Target, an Hpt domain-containing protein from Hydrogenophaga: MQLIDHATLNELREALGDELDGIVKLYVDGLPEQSAHLVALLSASDWVALRRTAHSLKGSSISMGAEQLGALAAQIEKLAATGMGSTELDTAVARVAALALETANAYVESGWVRT

Starting design, a 74-residue minibinder: MSEEVEEFLELIKELAREAVESNDQELLNIVLDLIEAYREAVSTGDSSFIDRFLDRFEDNDSVRKRYREVVERR

Here is the predicted structure of the unmutated complex.
């Protein structure tokens, strides 16, 4: 299964034209910081902020066609909403940095991000 | 196509340009939310979802101000 839903991006291209280029780049460029932020919030046991940050990553990822990253963010959001830590939450947050990197690379390799 | 849908798309494009020019991740998230509202309006033929989204913003908010400017250009 691909990391990126190209049909979603093609629909965005049809609607937005050239404006899509900057949108994709800004989203991709933000992924490392959002990943690091989730890790830091987990370490601080700030469940409210962790849920909020995961919710934002989920929404942006689904909109950009990054369904796997969106699903991982949704899992983090759901687990953080319990208001307590868990091994499952630790595992999900530990995975986010690698999946975000793989996702960012997929945008570049598919030509959606200018290099 | 509905004039409201076209005006909404112009709002999205203006805010997208601003988010990119300002390197503004928060505004980007707003733009992506607006894109989802746009896609639903196009899919269903019902623009009422757009109004509900815009109601989340105060009159001073840059999103609502930009939308009013686009509408008033007509």

The site is a helical surface of the target, with a hydrophobic patch (L12, A15, L16, I23, L26, Y27, M64), the acidic E19 and several serines (S56, S60, S63). The binder meets it with helices 1 and 2. None of these binders has been made or assayed, and all structures and binding effects are computed. Each design mutates the reference, the best design so far, and is compared with it.

After N29→G + L32→Y, both in helix 2, the interface is predicted to be about as stable as that of the starting design. Glycine gives up the hydrogen bond from binder N29 to target S56. Tyrosine keeps the leucine's contacts with target S60, S63 and M64, reaches I23 and adds a backbone hydrogen bond with S63, while binder Q25 loses target L26. Gains and losses may cancel, and the reference is unchanged.

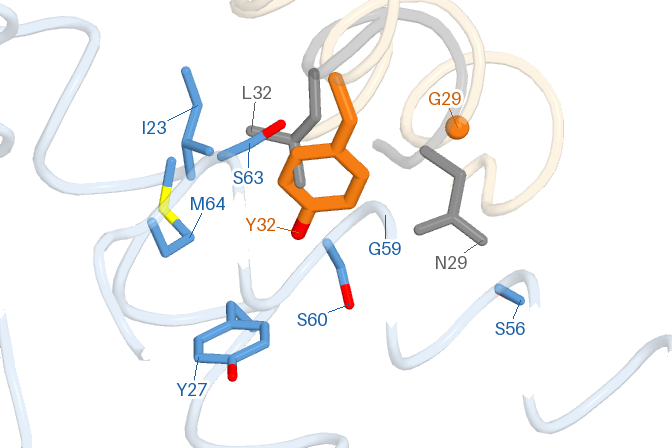
N29→G + L32→Y near target I23, S56, S60, S63 and M64, with old side chains in gray, new ones in orange and target residues in blue. Dashes in these pictures mark polar contacts in a single prediction; only those that persist from model to model count as bonds in the text.

D24→P makes predicted binding much weaker and is dropped. Binder D24, in the loop before helix 2, only grazes target L26, and proline makes no lasting contact. Binder Q25 loses target L26 and binder L28 loses target Y27, but the previous design tolerates the same losses. The contacts thus do not explain the penalty; proline's rigid backbone may distort the loop.

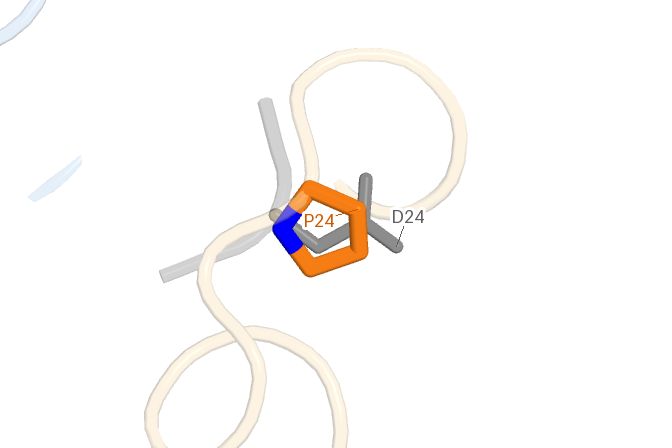
Close-up of D24→P, with no target residue near enough to be drawn.

In modelled binding, V20→S is neither a gain nor a loss, so valine stays. Both side chains rest against target G22 from helix 1. Glycine leaves room for a close approach, and a small polar residue apparently serves here as well as a small hydrophobic one.

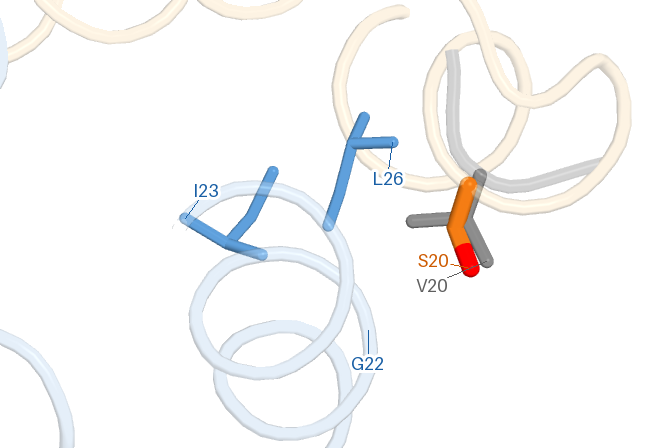
V20→S beside target G22, I23 and L26.

With I12→V + R17→Y in helix 1, the modelled interface is less stable, and the pair is rejected. Binder position 12 is only marginally in contact with target L16 either way. Binder R17 lies against target E19 and forms a salt bridge with it, whereas the uncharged tyrosine hardly reaches it. The lost charge pair is a likely cause, though the mutations are not separated.

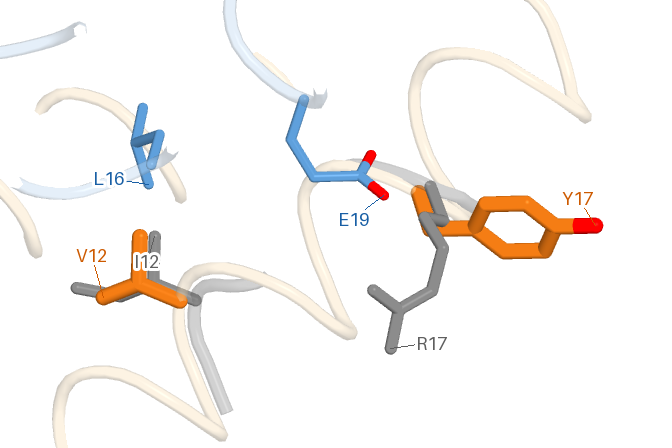
I12→V + R17→Y beside target L16 and E19.

L32→Y + V63→I strengthens predicted binding and becomes the reference. The larger tyrosine again extends to target I23 and makes the backbone hydrogen bond with S63. Binder position 63, in helix 4, has no persistent target contact before or after. Elsewhere, binder K13 gains a hydrogen bond to the backbone of target A15, binder R39 gains one to target T8, and binder Q25 leaves target L26. The tyrosine is the more visible change, but neither mutation is tried alone, so the credit belongs to the pair.

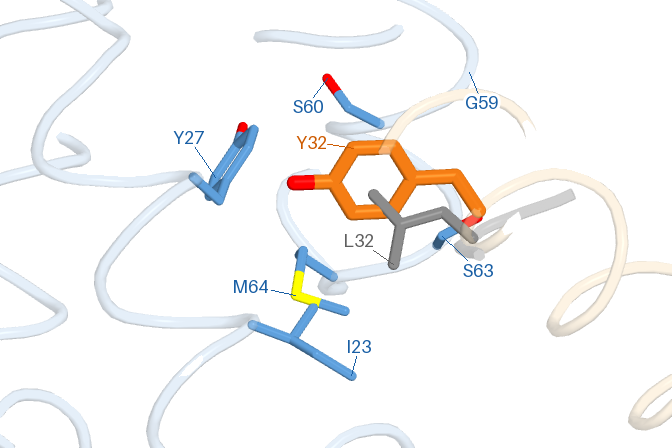
L32→Y among target I23, Y27, S60, S63 and M64.

E36→A is computed to bind on a par with the new reference and is not retained. The helix 2 glutamate lies against target S63 and hydrogen bonds with it; alanine just brushes it. Binder I35 now contacts that serine and binder R39 bonds to the backbone of target I62, which may compensate.

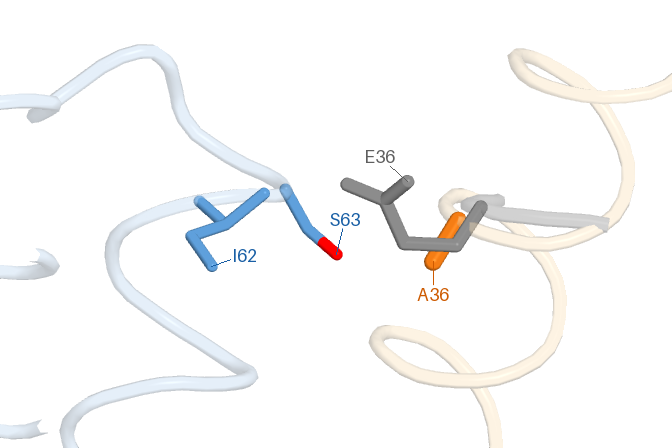
E36→A beside target I62 and S63.

The interface after V20→S + Y67→W is expected to be about as stable as before, and the reference stands. Binder V20 by now touches target G22, I23 and L26, of which serine keeps only G22. Position 67, in helix 4, forms no stable target contact with either ring. The valine's extra hydrophobic contacts appear dispensable.

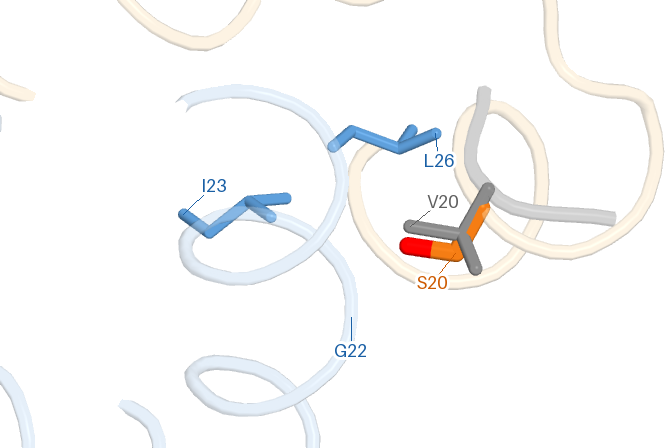
V20→S next to target G22, I23 and L26.

L9→F makes computed binding far weaker and is discarded. Both residues lie against target A15 from helix 1, but with phenylalanine present, binder Y38 loses its contact with A15 and binder K13 its hydrogen bond there. The rigid ring may crowd a spot that suits leucine, although these modest changes do not fully account for so large a drop.

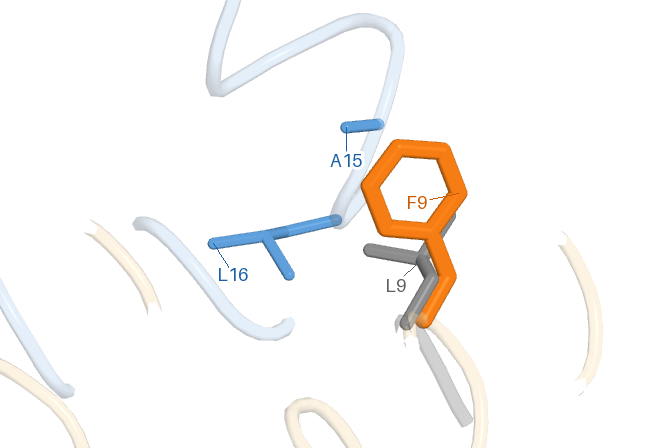
L9→F beside target A15 and L16.

For predicted binding, K13→R + A19→L is neither a step forward nor a step back, and it is not carried on. In helix 1, arginine reproduces the lysine's contacts with target L16 and E19 and its hydrogen bond to the A15 backbone, as suits another long, positive side chain. Leucine engages target L26, which alanine only skims, but binder V20 loses target G22 and L26, so the packing seems merely redistributed.

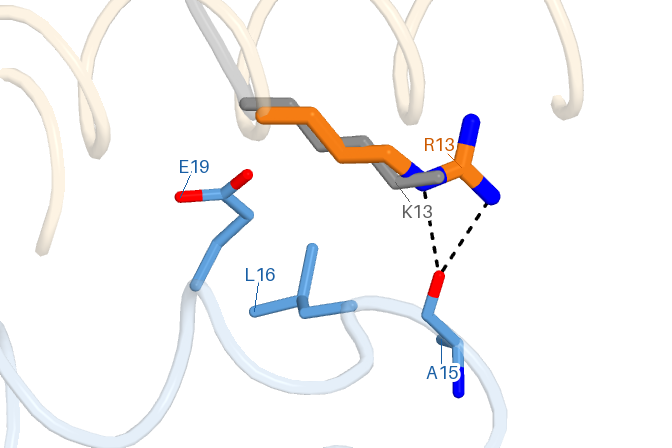
K13→R near target A15, L16 and E19.

After E6→R + E72→A, the computed stability of the interface is essentially unchanged, as is the reference. Neither binder position, in helix 1 or helix 4, holds a contact with the target before or after. Charge at these positions seems to matter little.

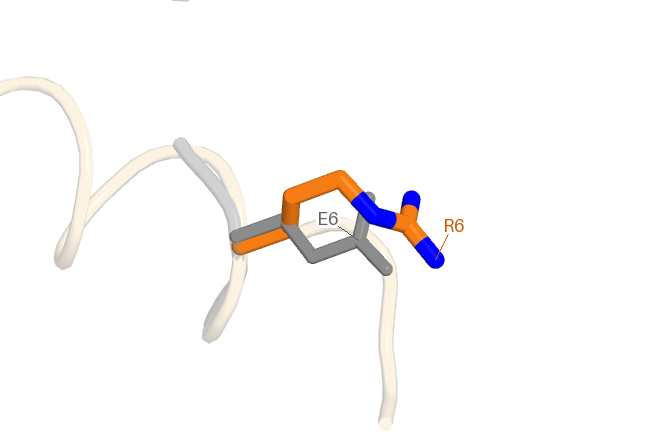
Close-up of E6→R, with no target residue within drawing range.

V20→L weakens modelled binding and is rejected. Leucine keeps the valine's contacts with target G22 and L26 but not I23, and binder E36 loses its hydrogen bond to target S63. Since serine is tolerated here, the difficulty is probably the added bulk opposite the glycine.

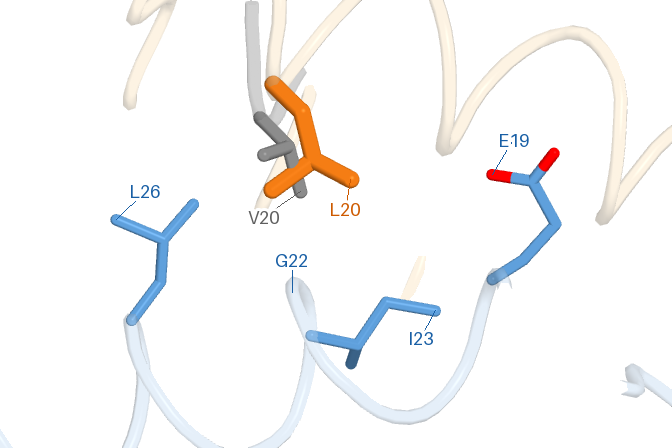
V20→L against target E19, G22, I23 and L26.

N29→Q is predicted to be neither a gain nor a loss, and asparagine remains. In this reference, binder N29 scarcely reaches target S56, while the longer glutamine settles against it. Binder L28, V31 and Y32 gain contacts with target I23 as binder A16 loses its own, with no evident net benefit.

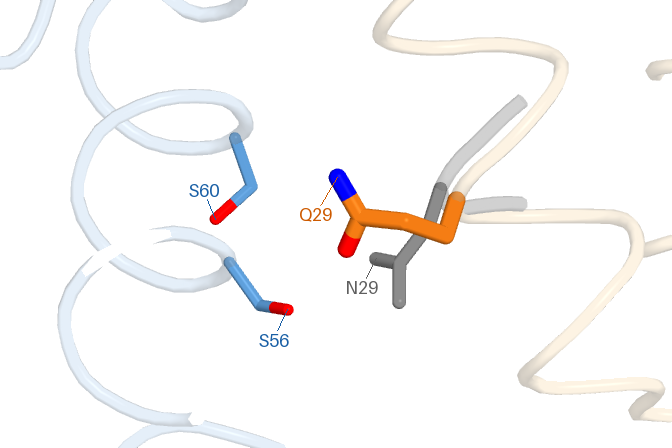
N29→Q beside target S56 and S60.

Following K13→Y, the interface is predicted to be less stable, so lysine is kept. Tyrosine still touches target L16 and E19 but loses the hydrogen bond to the A15 backbone. That bond also disappears in designs with no penalty, so the likelier explanation is that a flexible, positive side chain suits the neighborhood of the acidic E19 better than a neutral ring.

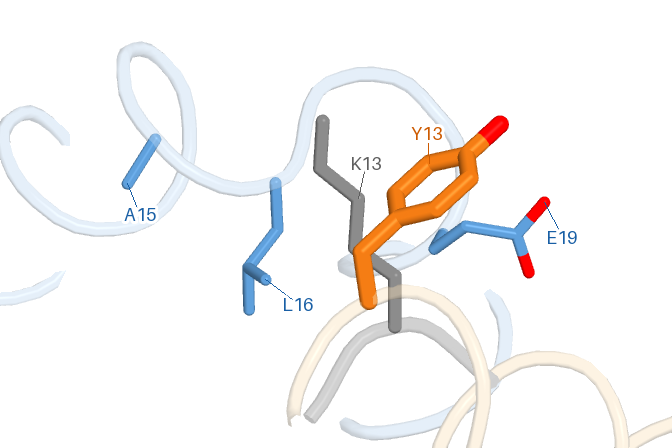
K13→Y near target A15, L16 and E19.

I12→L makes predicted binding stronger and becomes the reference. Both isomers contact target L16 from helix 1. Binder L28 gains target I23, while binder K13 loses its hydrogen bond to target A15 and its contact with E19. The contacts offer no clear explanation; leucine may fit better against target L16, and it generally favors a helix more than the β-branched isoleucine does.

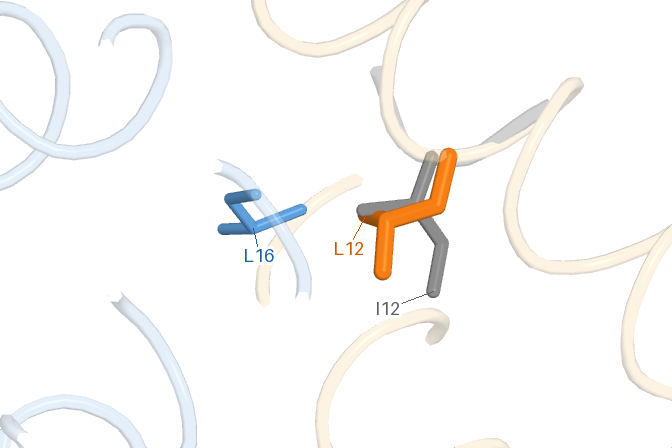
I12→L beside target L16.

On this reference, V20→L is a step backward in computed binding and is again dropped. This time leucine keeps all the valine's contacts, with target G22, I23 and L26, and adds E19. A penalty despite wider contact supports the inference that space here is limited.

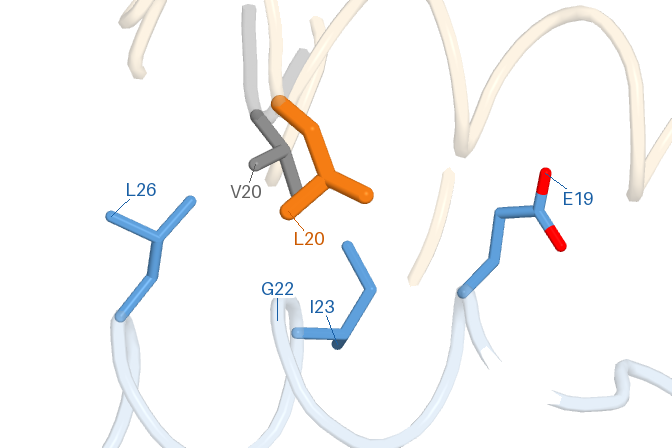
V20→L facing target E19, G22, I23 and L26.

The interface after L12→A + R17→K is expected to be less stable, and neither mutation is kept. Alanine at binder position 12 is nearly out of reach of target L16. Lysine still touches target E19 but, despite its charge, does not form the arginine's salt bridge. Either loss, or both, could be responsible.

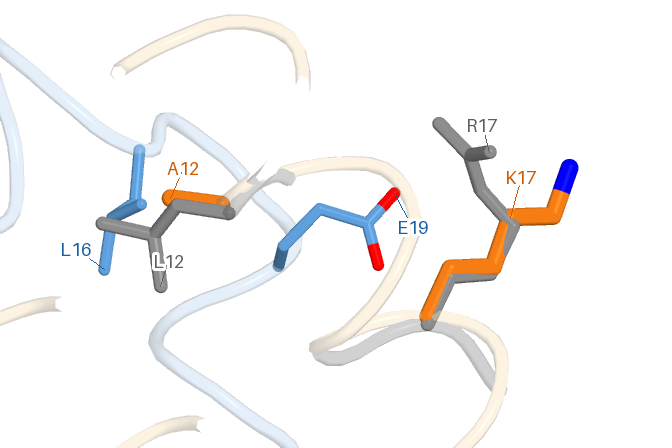
L12→A + R17→K beside target L16 and E19.

The best design overall carries I12→L + L32→Y + V63→I. It is predicted to bind far better than the starting design, and its interface is modelled with confidence.

Final design: MSEEVEEFLELLKELAREAVESNDQELLNIVYDLIEAYREAVSTGDSSFIDRFLDRFEDNDSIRKRYREVVERR

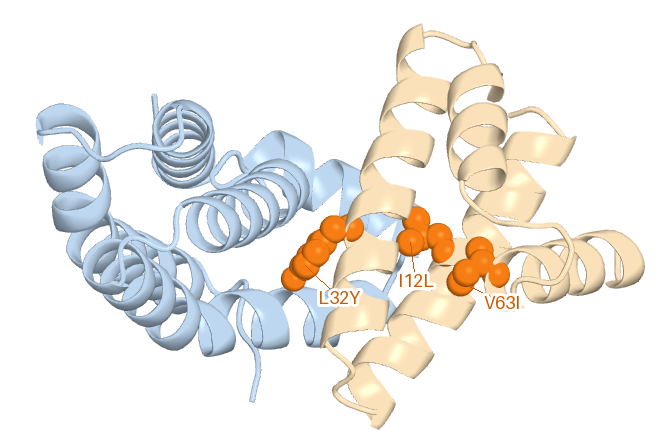
The final complex, with the target in pale blue, the binder in pale orange and the side chains that differ from the start as orange spheres.

Against this target, the predictions favor hydrophobic side chains of well-matched size along two helices. Binder L9 and Y38 cover target A15, binder L12 meets target L16, and binder I35 meets target L12. Binder A16, V20 and L28 share target I23, with the latter two also on L26. Leucine is preferred to phenylalanine at binder position 9 and to isoleucine at 12, and position 20 needs a small residue such as valine or serine. Tyrosine at 32, over target S60, S63 and M64, is favored in combination with isoleucine at binder position 63.

Near target E19, the predictions favor long, positive side chains: lysine or arginine at binder position 13 and probably arginine at 17, although the latter is only ever changed together with position 12. Binder R39 hydrogen bonds to target T8 but is never varied, and the polar contacts of binder positions 29 and 36 appear negotiable. The changes to avoid are above all proline at loop position 24 and phenylalanine at 9, then leucine at 20, tyrosine at 13, and shrinking position 12 while giving up the salt bridge at 17.